# Designing a minibinder against a NUMOD4 domain-containing protein

A loop threonine, nestled against the binder's third and fourth helices, was the landmark of this site on a NUMOD4 domain-containing protein from Actinomycetes. All structures and binding effects described here were computed, and none should be taken as an experimental result.

Target sequence: MSSFDHVWDRIRRNAGQTFSTATGLPFTYRVPGDFLRIERDGREINRSLSRTNFEKAAVDMPADRPSDIKGRQGSAYTWAILMDKRIRQSGW

Starting 89-residue minibinder: NNVKTAEELFLEFAKEVKELAKEFGSKKLIILIEKYVEIAKKEGYKGADEIMDDFLDSADRYINLSEEQYKKIEDVVKKYIKKLQAANQ

Predicted complex (target, then binder):
Amino acid sequence: MSSFDHVWDRIRRNAGQTFSTATGLPFTYRVPGDFLRIERDGREINRSLSRTNFEKAAVDMPADRPSDIKGRQGSAYTWAILMDKRIRQSGW
Amino acid sequence: NNVKTAEELFLEFAKEVKELAKEFGSKKLIILIEKYVEIAKKEGYKGADEIMDDFLDSADRYINLSEEQYKKIEDVVKKYIKKLQAANQ
């Protein structure tokens, strides 16, 4: 199992938990298959983030802020998830 | 009557950002916040907190902000997201 497989498993296991962007925007997510769907206020927003998006973003971790994630759809959500202690643990 | 609307809060947010942009001497930041005011208006100010967060990310990616300038804009965004959350309880 690759090191990112462990990260993706942690992301999947935390589906439904509350996360917050760096600016305090609360959200949850679901992980249908290899995609992550952001939810706010009990509804899915039009933002689907692939497993590959997170894998490529992880190369830039740790990042001080979302814009440090290079070559990706700039995503406060991607950064918030990868930098959350439940996801990053001691990996970055 | 004692709770500001999302429109009122977004326009106050935009005013504070414009004041910072003038302080920084950044015409690019003025143009960007005016673009985001139009986006918010088209959305009927729904998701104003998301639009504010998207603005911060765009500013950071496309405008060469110093660390001090970024922090000042971020603090304004945090303040107004908090106000929007309070208005929605």
């Amino acid at each position: 199992m690759s090191s990112f497989d462990h990260v993706w498993d942690r992301i999947r296991r935390n589906a439904g938990q509350t996360f917050s962007t760096a600016t305090g925007l609360p959200f949850t997510y679901r992980v249908p298959g290899d995609f992550l769907r952001i939810e706010r206020d009990g509804r899915e927003i039009n933002r689907s983030l692939s497993r590959t998006n997170f894998e490529k973003a992880a190369v830039d971790m740790p990042a001080d802020r979302p814009s440090d994630i290079k070559g990706r759809q700039g995503s406060a959500y991607t950064w918030a998830i990868l930098m959350d202690k439940r996801i990053r643990q001691s990996g970055w | 009557n004692n709770v500001k609307t999302a429109e009122e809060l977004f326009l106050e947010f935009a005013k504070e950002v414009k004041e910072l942009a003038k302080e920084f001497g950044s015409k690019k930041l003025i143009i960007l916040i005016e673009k985001y005011v139009e986006i918010a208006k088209k959305e009927g100010y729904k998701g104003a907190d998301e639009i504010m967060d998207d603005f911060l990310d765009s500013a950071d990616r496309y405008i060469n902000l110093s660390e001090e300038q970024y922090k000042k804009i971020e603090d304004v965004v945090k303040k107004y997201i908090k106000k929007l959350q309070a208005a929605n309880q």

That threonine, T23, met binder residues D53, V77, K78 and I81, while the target's R40 and R65 paired with acidic binder side chains. Each mutant was compared with the baseline, meaning the best design up to that point.

## 1. Y70L

Binder Y70, on helix 4, rested against target R65. Swapping it for leucine lowered predicted affinity. The mutant could not be placed reliably on the target; leucine may have been a poor substitute for a flat ring beside arginine.

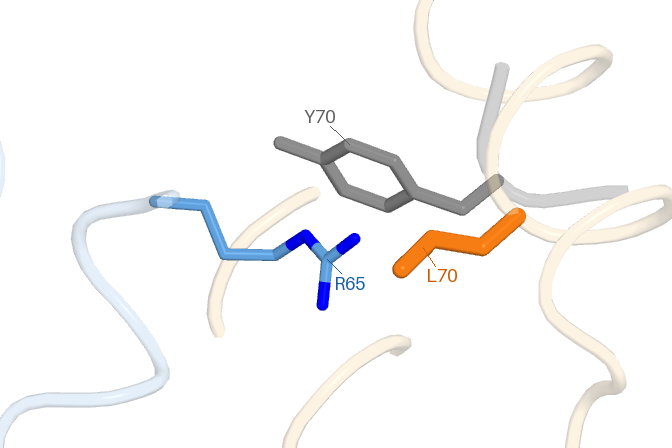
Y70L beside target R65, with the old side chain gray, the new one orange and target residues blue. Each close-up shows one of several predicted models, with close polar atoms joined by dashes; the text counts only contacts that most of the models share.

## 2. E50M/R61S

On binder helix 3, E50 formed a salt bridge with target R40 and hydrogen-bonded to Y77, while R61 touched target S67 and bonded to the I69 backbone. The mutant was less likely to bind, by the model. No dependable pose emerged, and either swap could have cost polar contacts.

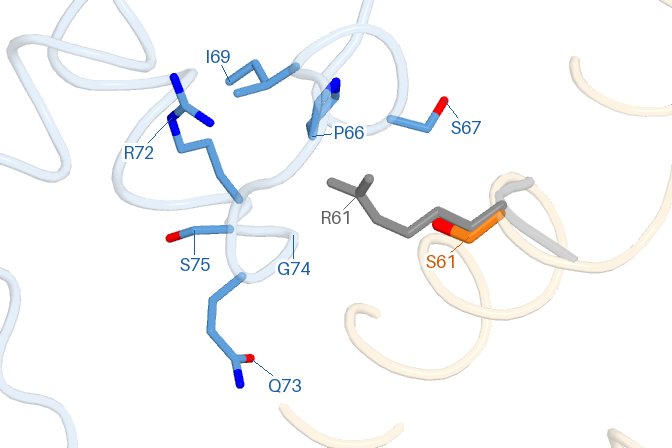
R61S, overlaid on the earlier pose, near target S67, I69 and S75.

## 3. D49A/E50A/Y70E

Binder D49 and E50 both paired with target R40, and binder Y70 lay against target R65. Predicted affinity was lower after these swaps. The binding geometry was uncertain. Removing acids beside an arginine plausibly hurt, though the loss of the ring could also have contributed.

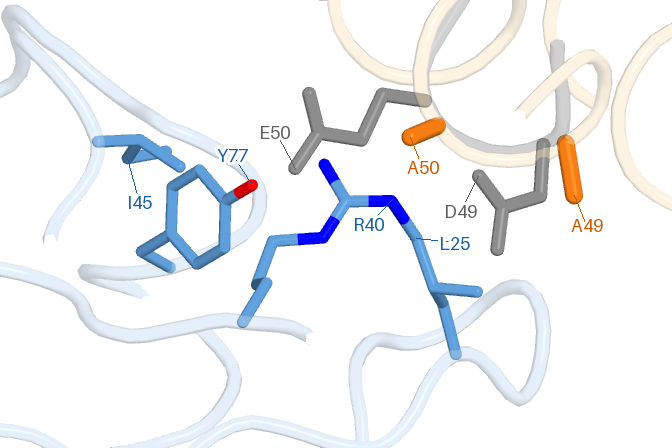
D49A and E50A with target L25, R40, I45 and Y77.

## 4. D53E/L56P

Binder D53 hydrogen-bonded to target T23 and touched L25, while binder L56 only grazed T23. By the model, this mutant was less likely to bind. Its placement was unresolved. Proline may have disrupted helix 3, or the longer acid may have misplaced the hydrogen bond.

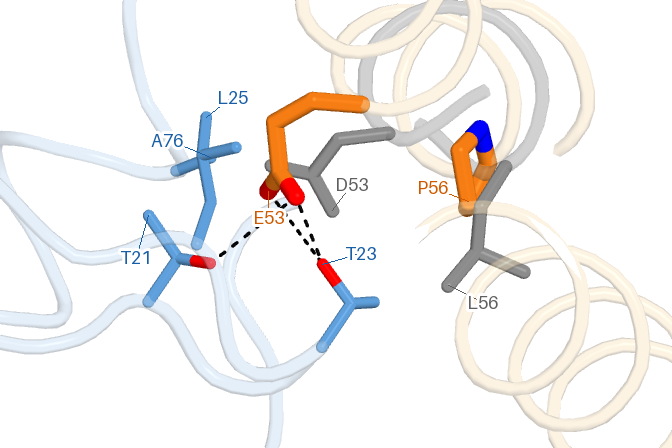
D53E and L56P near target T21, T23, L25 and A76.

## 5. R61A

Alanine replaced binder R61, which had reached target S67 and the I69 backbone. Predicted affinity fell. Although no trustworthy pose was available, this single swap suggested that arginine's reach or hydrogen bonding mattered.

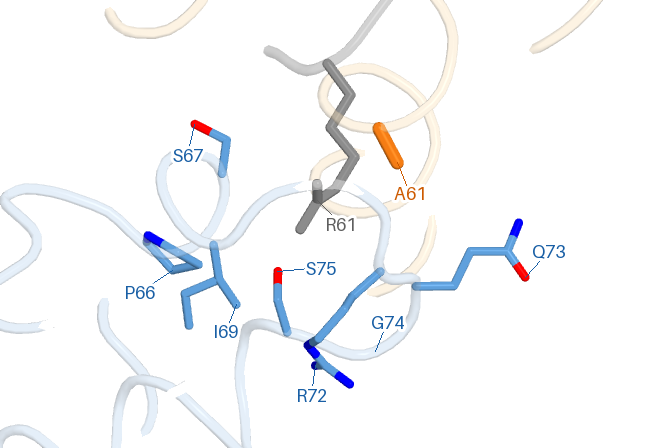
R61A facing target S67, I69 and S75.

## 6. R61K

Lysine kept the positive charge of binder R61, the partner of target S67 and I69. The model rated the mutant less likely to bind and settled on no clear pose. Charge alone seemed insufficient, perhaps because lysine lacks arginine's broad array of hydrogen-bond donors.

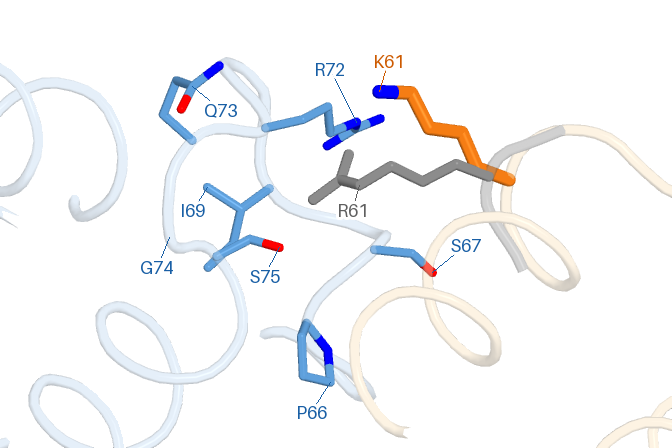
R61K alongside target S67, I69 and S75.

## 7. Y45G

Binder Y45 sat in a loop, without a persistent target contact. With glycine there, predicted affinity was about the same. Glycine made no lasting contact either, and the swap was not kept.

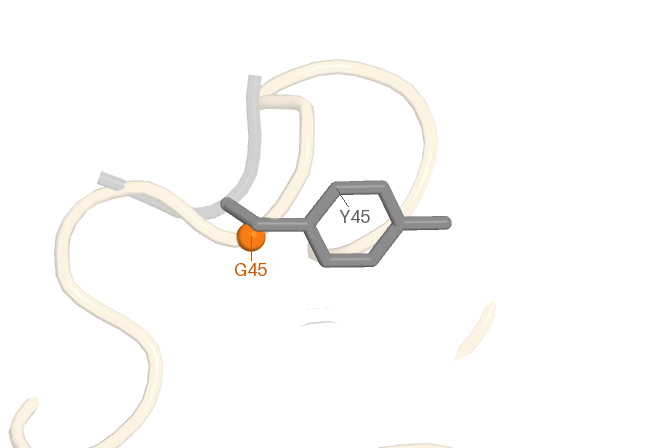
Y45G, with no target residue near enough to draw.

## 8. E50D

This swap shortened binder E50, the acid contacting target R40 and Y77. The mutant was about as likely to bind, by the model, and the baseline stayed. Keeping the charge may have sufficed, but the pose was too uncertain to confirm that.

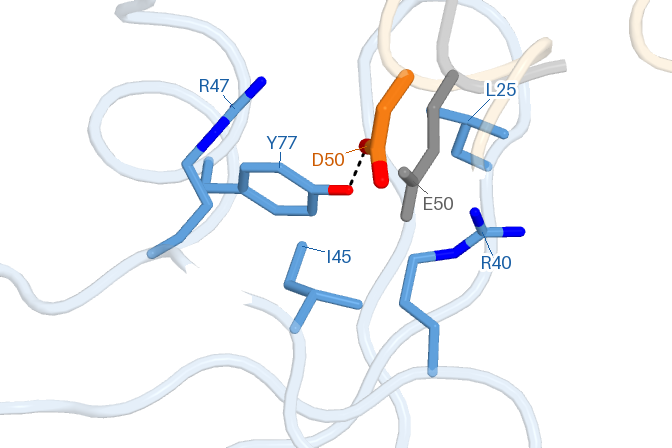
E50D near target R40, R47 and Y77.

## 9. E50A/D53K/E67R

Binder E50, D53 and E67 engaged target R40, T23 and R65, respectively. Replacing them together gave lower predicted affinity and no reliable pose. Added positive charge probably suited this arginine-rich surface poorly, though no single swap could be blamed.

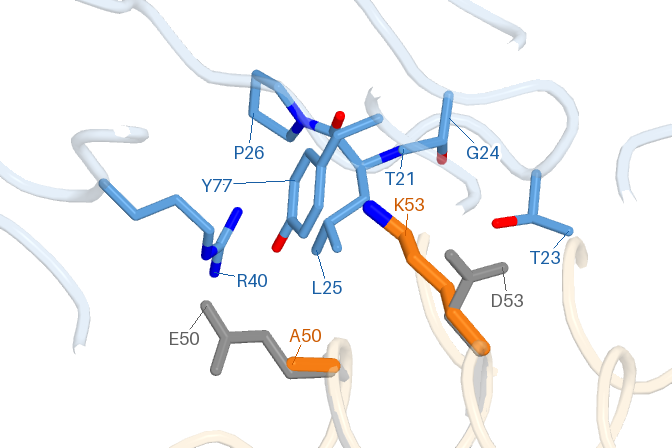
D53K and E50A, overlaid on the earlier pose, near target T23, L25, R40 and Y77.

## 10. G47L

Binder G47, in the loop before helix 3, had no consistent target contact. The leucine mutant was more likely to bind, by the model, and became the baseline. L47 only brushed target R40 and I45. Meanwhile, binder E50 and E67 lost their salt bridges, and D53 lost its packing against target T23, so the contacts did not explain the gain.

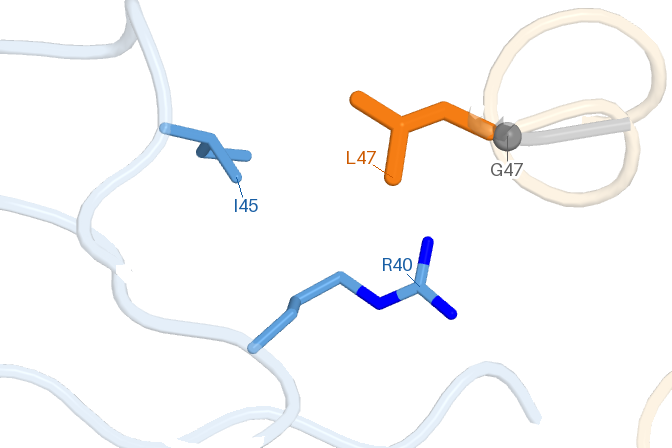
G47L beside target R40 and I45.

## 11. K78Y

Binder K78, on helix 4, leaned on target T23. Predicted affinity was far lower with tyrosine, and the model found no convincing placement. A rigid ring may have crowded a loop that flexible lysine could accommodate.

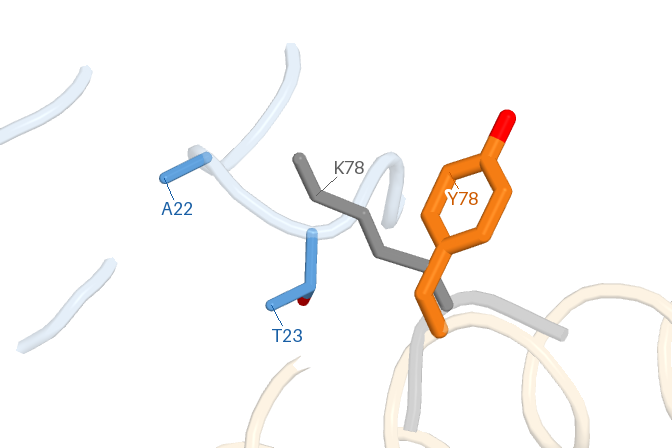
K78Y next to target A22 and T23.

## 12. D57I

Binder D57, on helix 3, skimmed target P66, S67 and S75. Isoleucine made the design far more likely to bind, by the model, and was carried forward. I57 nestled against those residues and target A76, and binder E67 regained its salt bridge to target R65. A nonpolar side chain probably filled this patch without the cost of stripping water from a charge.

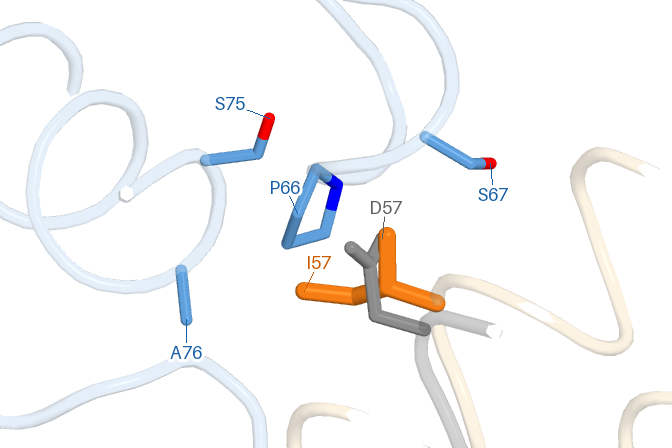
D57I among target P66, S67, S75 and A76.

## 13. I81N

In this baseline, I81 on binder helix 4 lightly touched target T23, G24 and L25. Asparagine lowered predicted affinity. It hydrogen-bonded to target T23, but that apparently did not repay the loss of nonpolar surface.

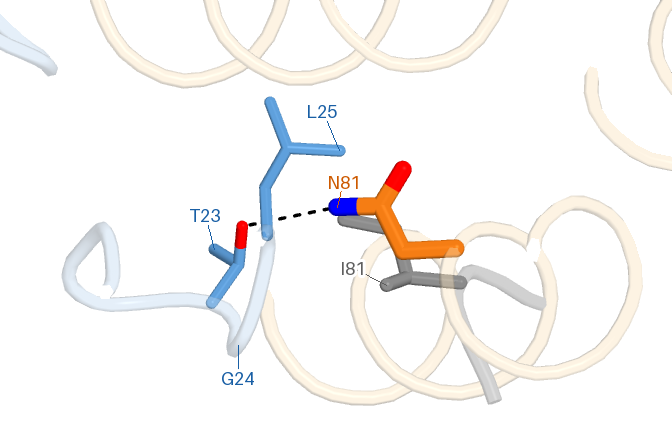
I81N beside target T23, G24 and L25.

## 14. E19K/I81V

Binder E19, on helix 1, had no stable target contact, and I81 grazed target T23 through L25. Predicted affinity was higher, and both swaps entered the baseline. V81 fitted closely against that stretch, while binder Q85 traded its bond to the target's G24 backbone for contact with P26. K19 stayed off the interface, making valine the likelier contributor, although it was not tested alone.

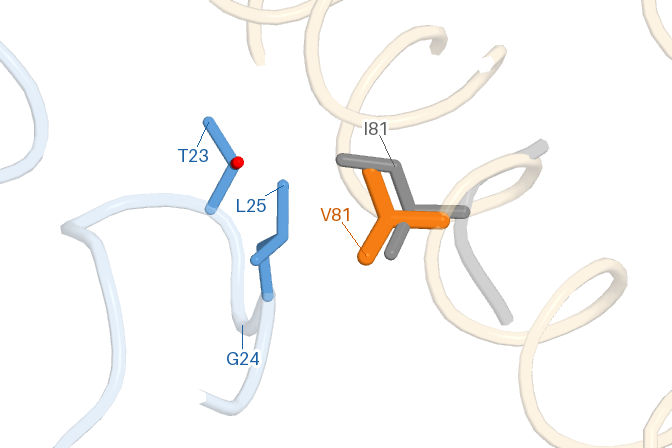
I81V with target T23, G24 and L25.

## 15. R61T

By now, binder R61 touched target S67 and hydrogen-bonded to S75 and the backbones of I69 and G71. The threonine mutant was far less likely to bind, by the model, and lacked a well-defined pose. Like the other replacements here, threonine presumably could not reproduce arginine's bonding.

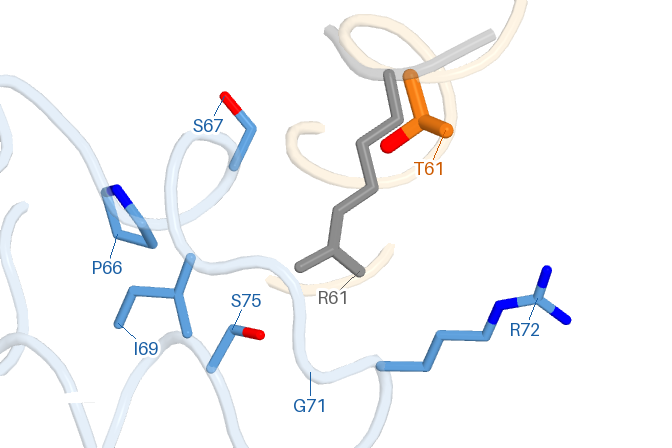
R61T, overlaid on the earlier pose, near target S67, I69, G71 and S75.

## 16. E50D/Y70E/V81S

Binder E50 now engaged target R47 and Y77, Y70 lay against target R65, and V81 covered target T23 through L25. Predicted affinity dropped sharply. D50 kept both partners, and binder E70 and D54 gained salt bridges to target R65 and R47, respectively. However, S81 scarcely reached target L25, and binder R61, E67 and Q85 lost links to target G71, R65 and P26. The new charge pairs seemingly could not offset these losses, though the swaps' effects were not separated.

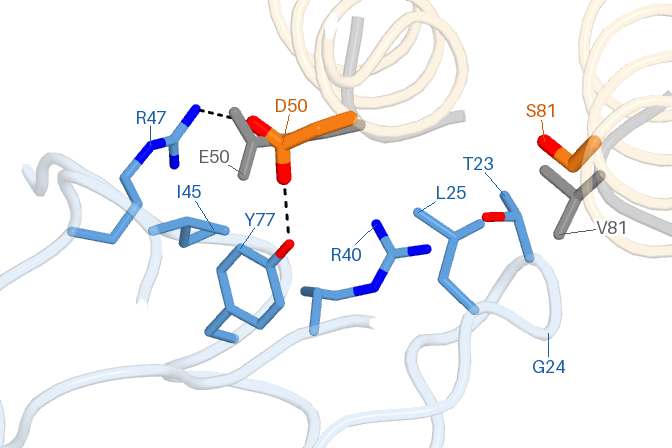
E50D and V81S with target T23, L25, R47 and Y77.

## 17. E43Q/E74F/A86E

None of binder E43 (helix 2), E74 or A86 (helix 4) held a target contact. The model judged the mutant more likely to bind, and all three swaps were kept. F74 settled against target A22 and T23, while binder K78 left T23. Q43 and E86 remained unengaged, so the ring's packing was a plausible but unisolated cause.

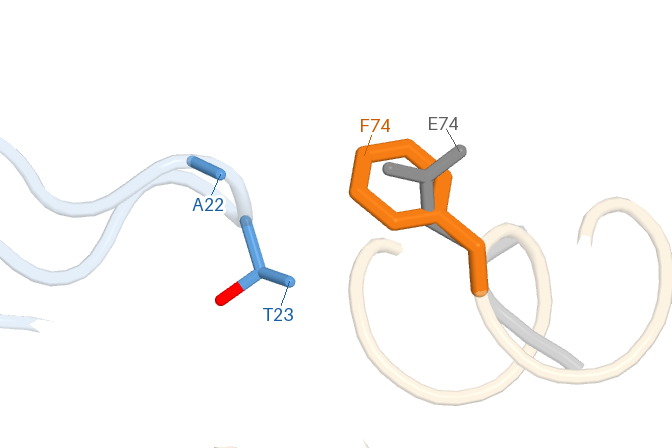
E74F beside target A22 and T23.

## 18. V81E

Binder V81 sat snugly against target T23, G24 and L25. With glutamate, predicted affinity was far lower. E81 hydrogen-bonded to target T23 and touched L25, but binder E50 lost its packing with target R47 and its bond to Y77, and binder D53 lost its bond to target T21. A charge at this nonpolar contact may have shifted the whole interface.

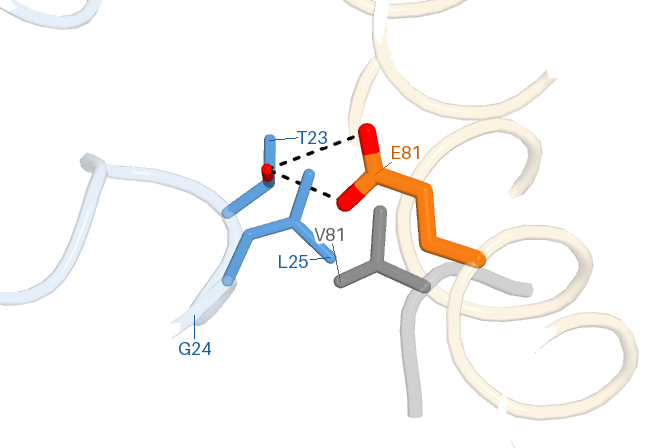
V81E near target T23, G24 and L25.

## The final design

Mutant 17 was the best overall, with far higher predicted affinity than the start. It carried E19K/E43Q/G47L/D57I/E74F/I81V/A86E.

Final sequence: NNVKTAEELFLEFAKEVKKLAKEFGSKKLIILIEKYVEIAKKQGYKLADEIMDDFLISADRYINLSEEQYKKIFDVVKKYVKKLQEANQ

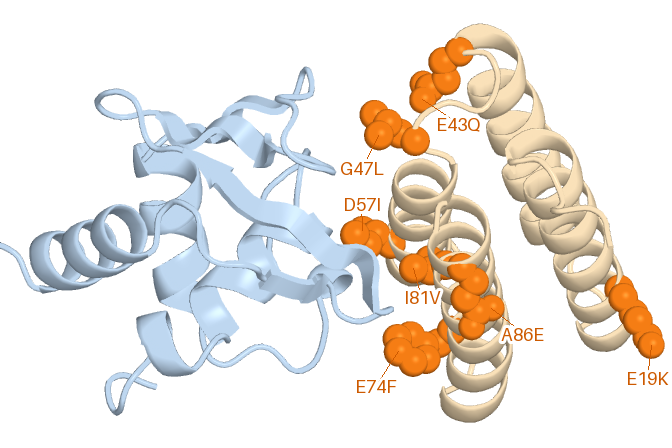
The final complex, with the target pale blue, the binder pale orange and side chains that differ from the start as orange spheres.

## What this target wants

The predictions favored nonpolar packing surrounded by specific polar contacts. On binder helix 3, that meant isoleucine at 57 against target P66, S67, S75 and A76, and arginine at 61 for the target's I69 and G71 backbones. On helix 4, it meant a compact nonpolar residue at 81 and tyrosine at 70. Binder F74 and V77 added cover around target T23, and loop residue L47 met target I45.

The favored design also kept acids at binder 49, 50, 60 and 67 facing target R40, R47 and R65, with binder D53 bonding to target T21 and T23, although these acids were never removed singly. The predictions argued against replacing binder R61, even with lysine, against polar or charged residues at 81, and against tyrosine at 78. An added hydrogen bond or salt bridge did not by itself mean higher predicted affinity.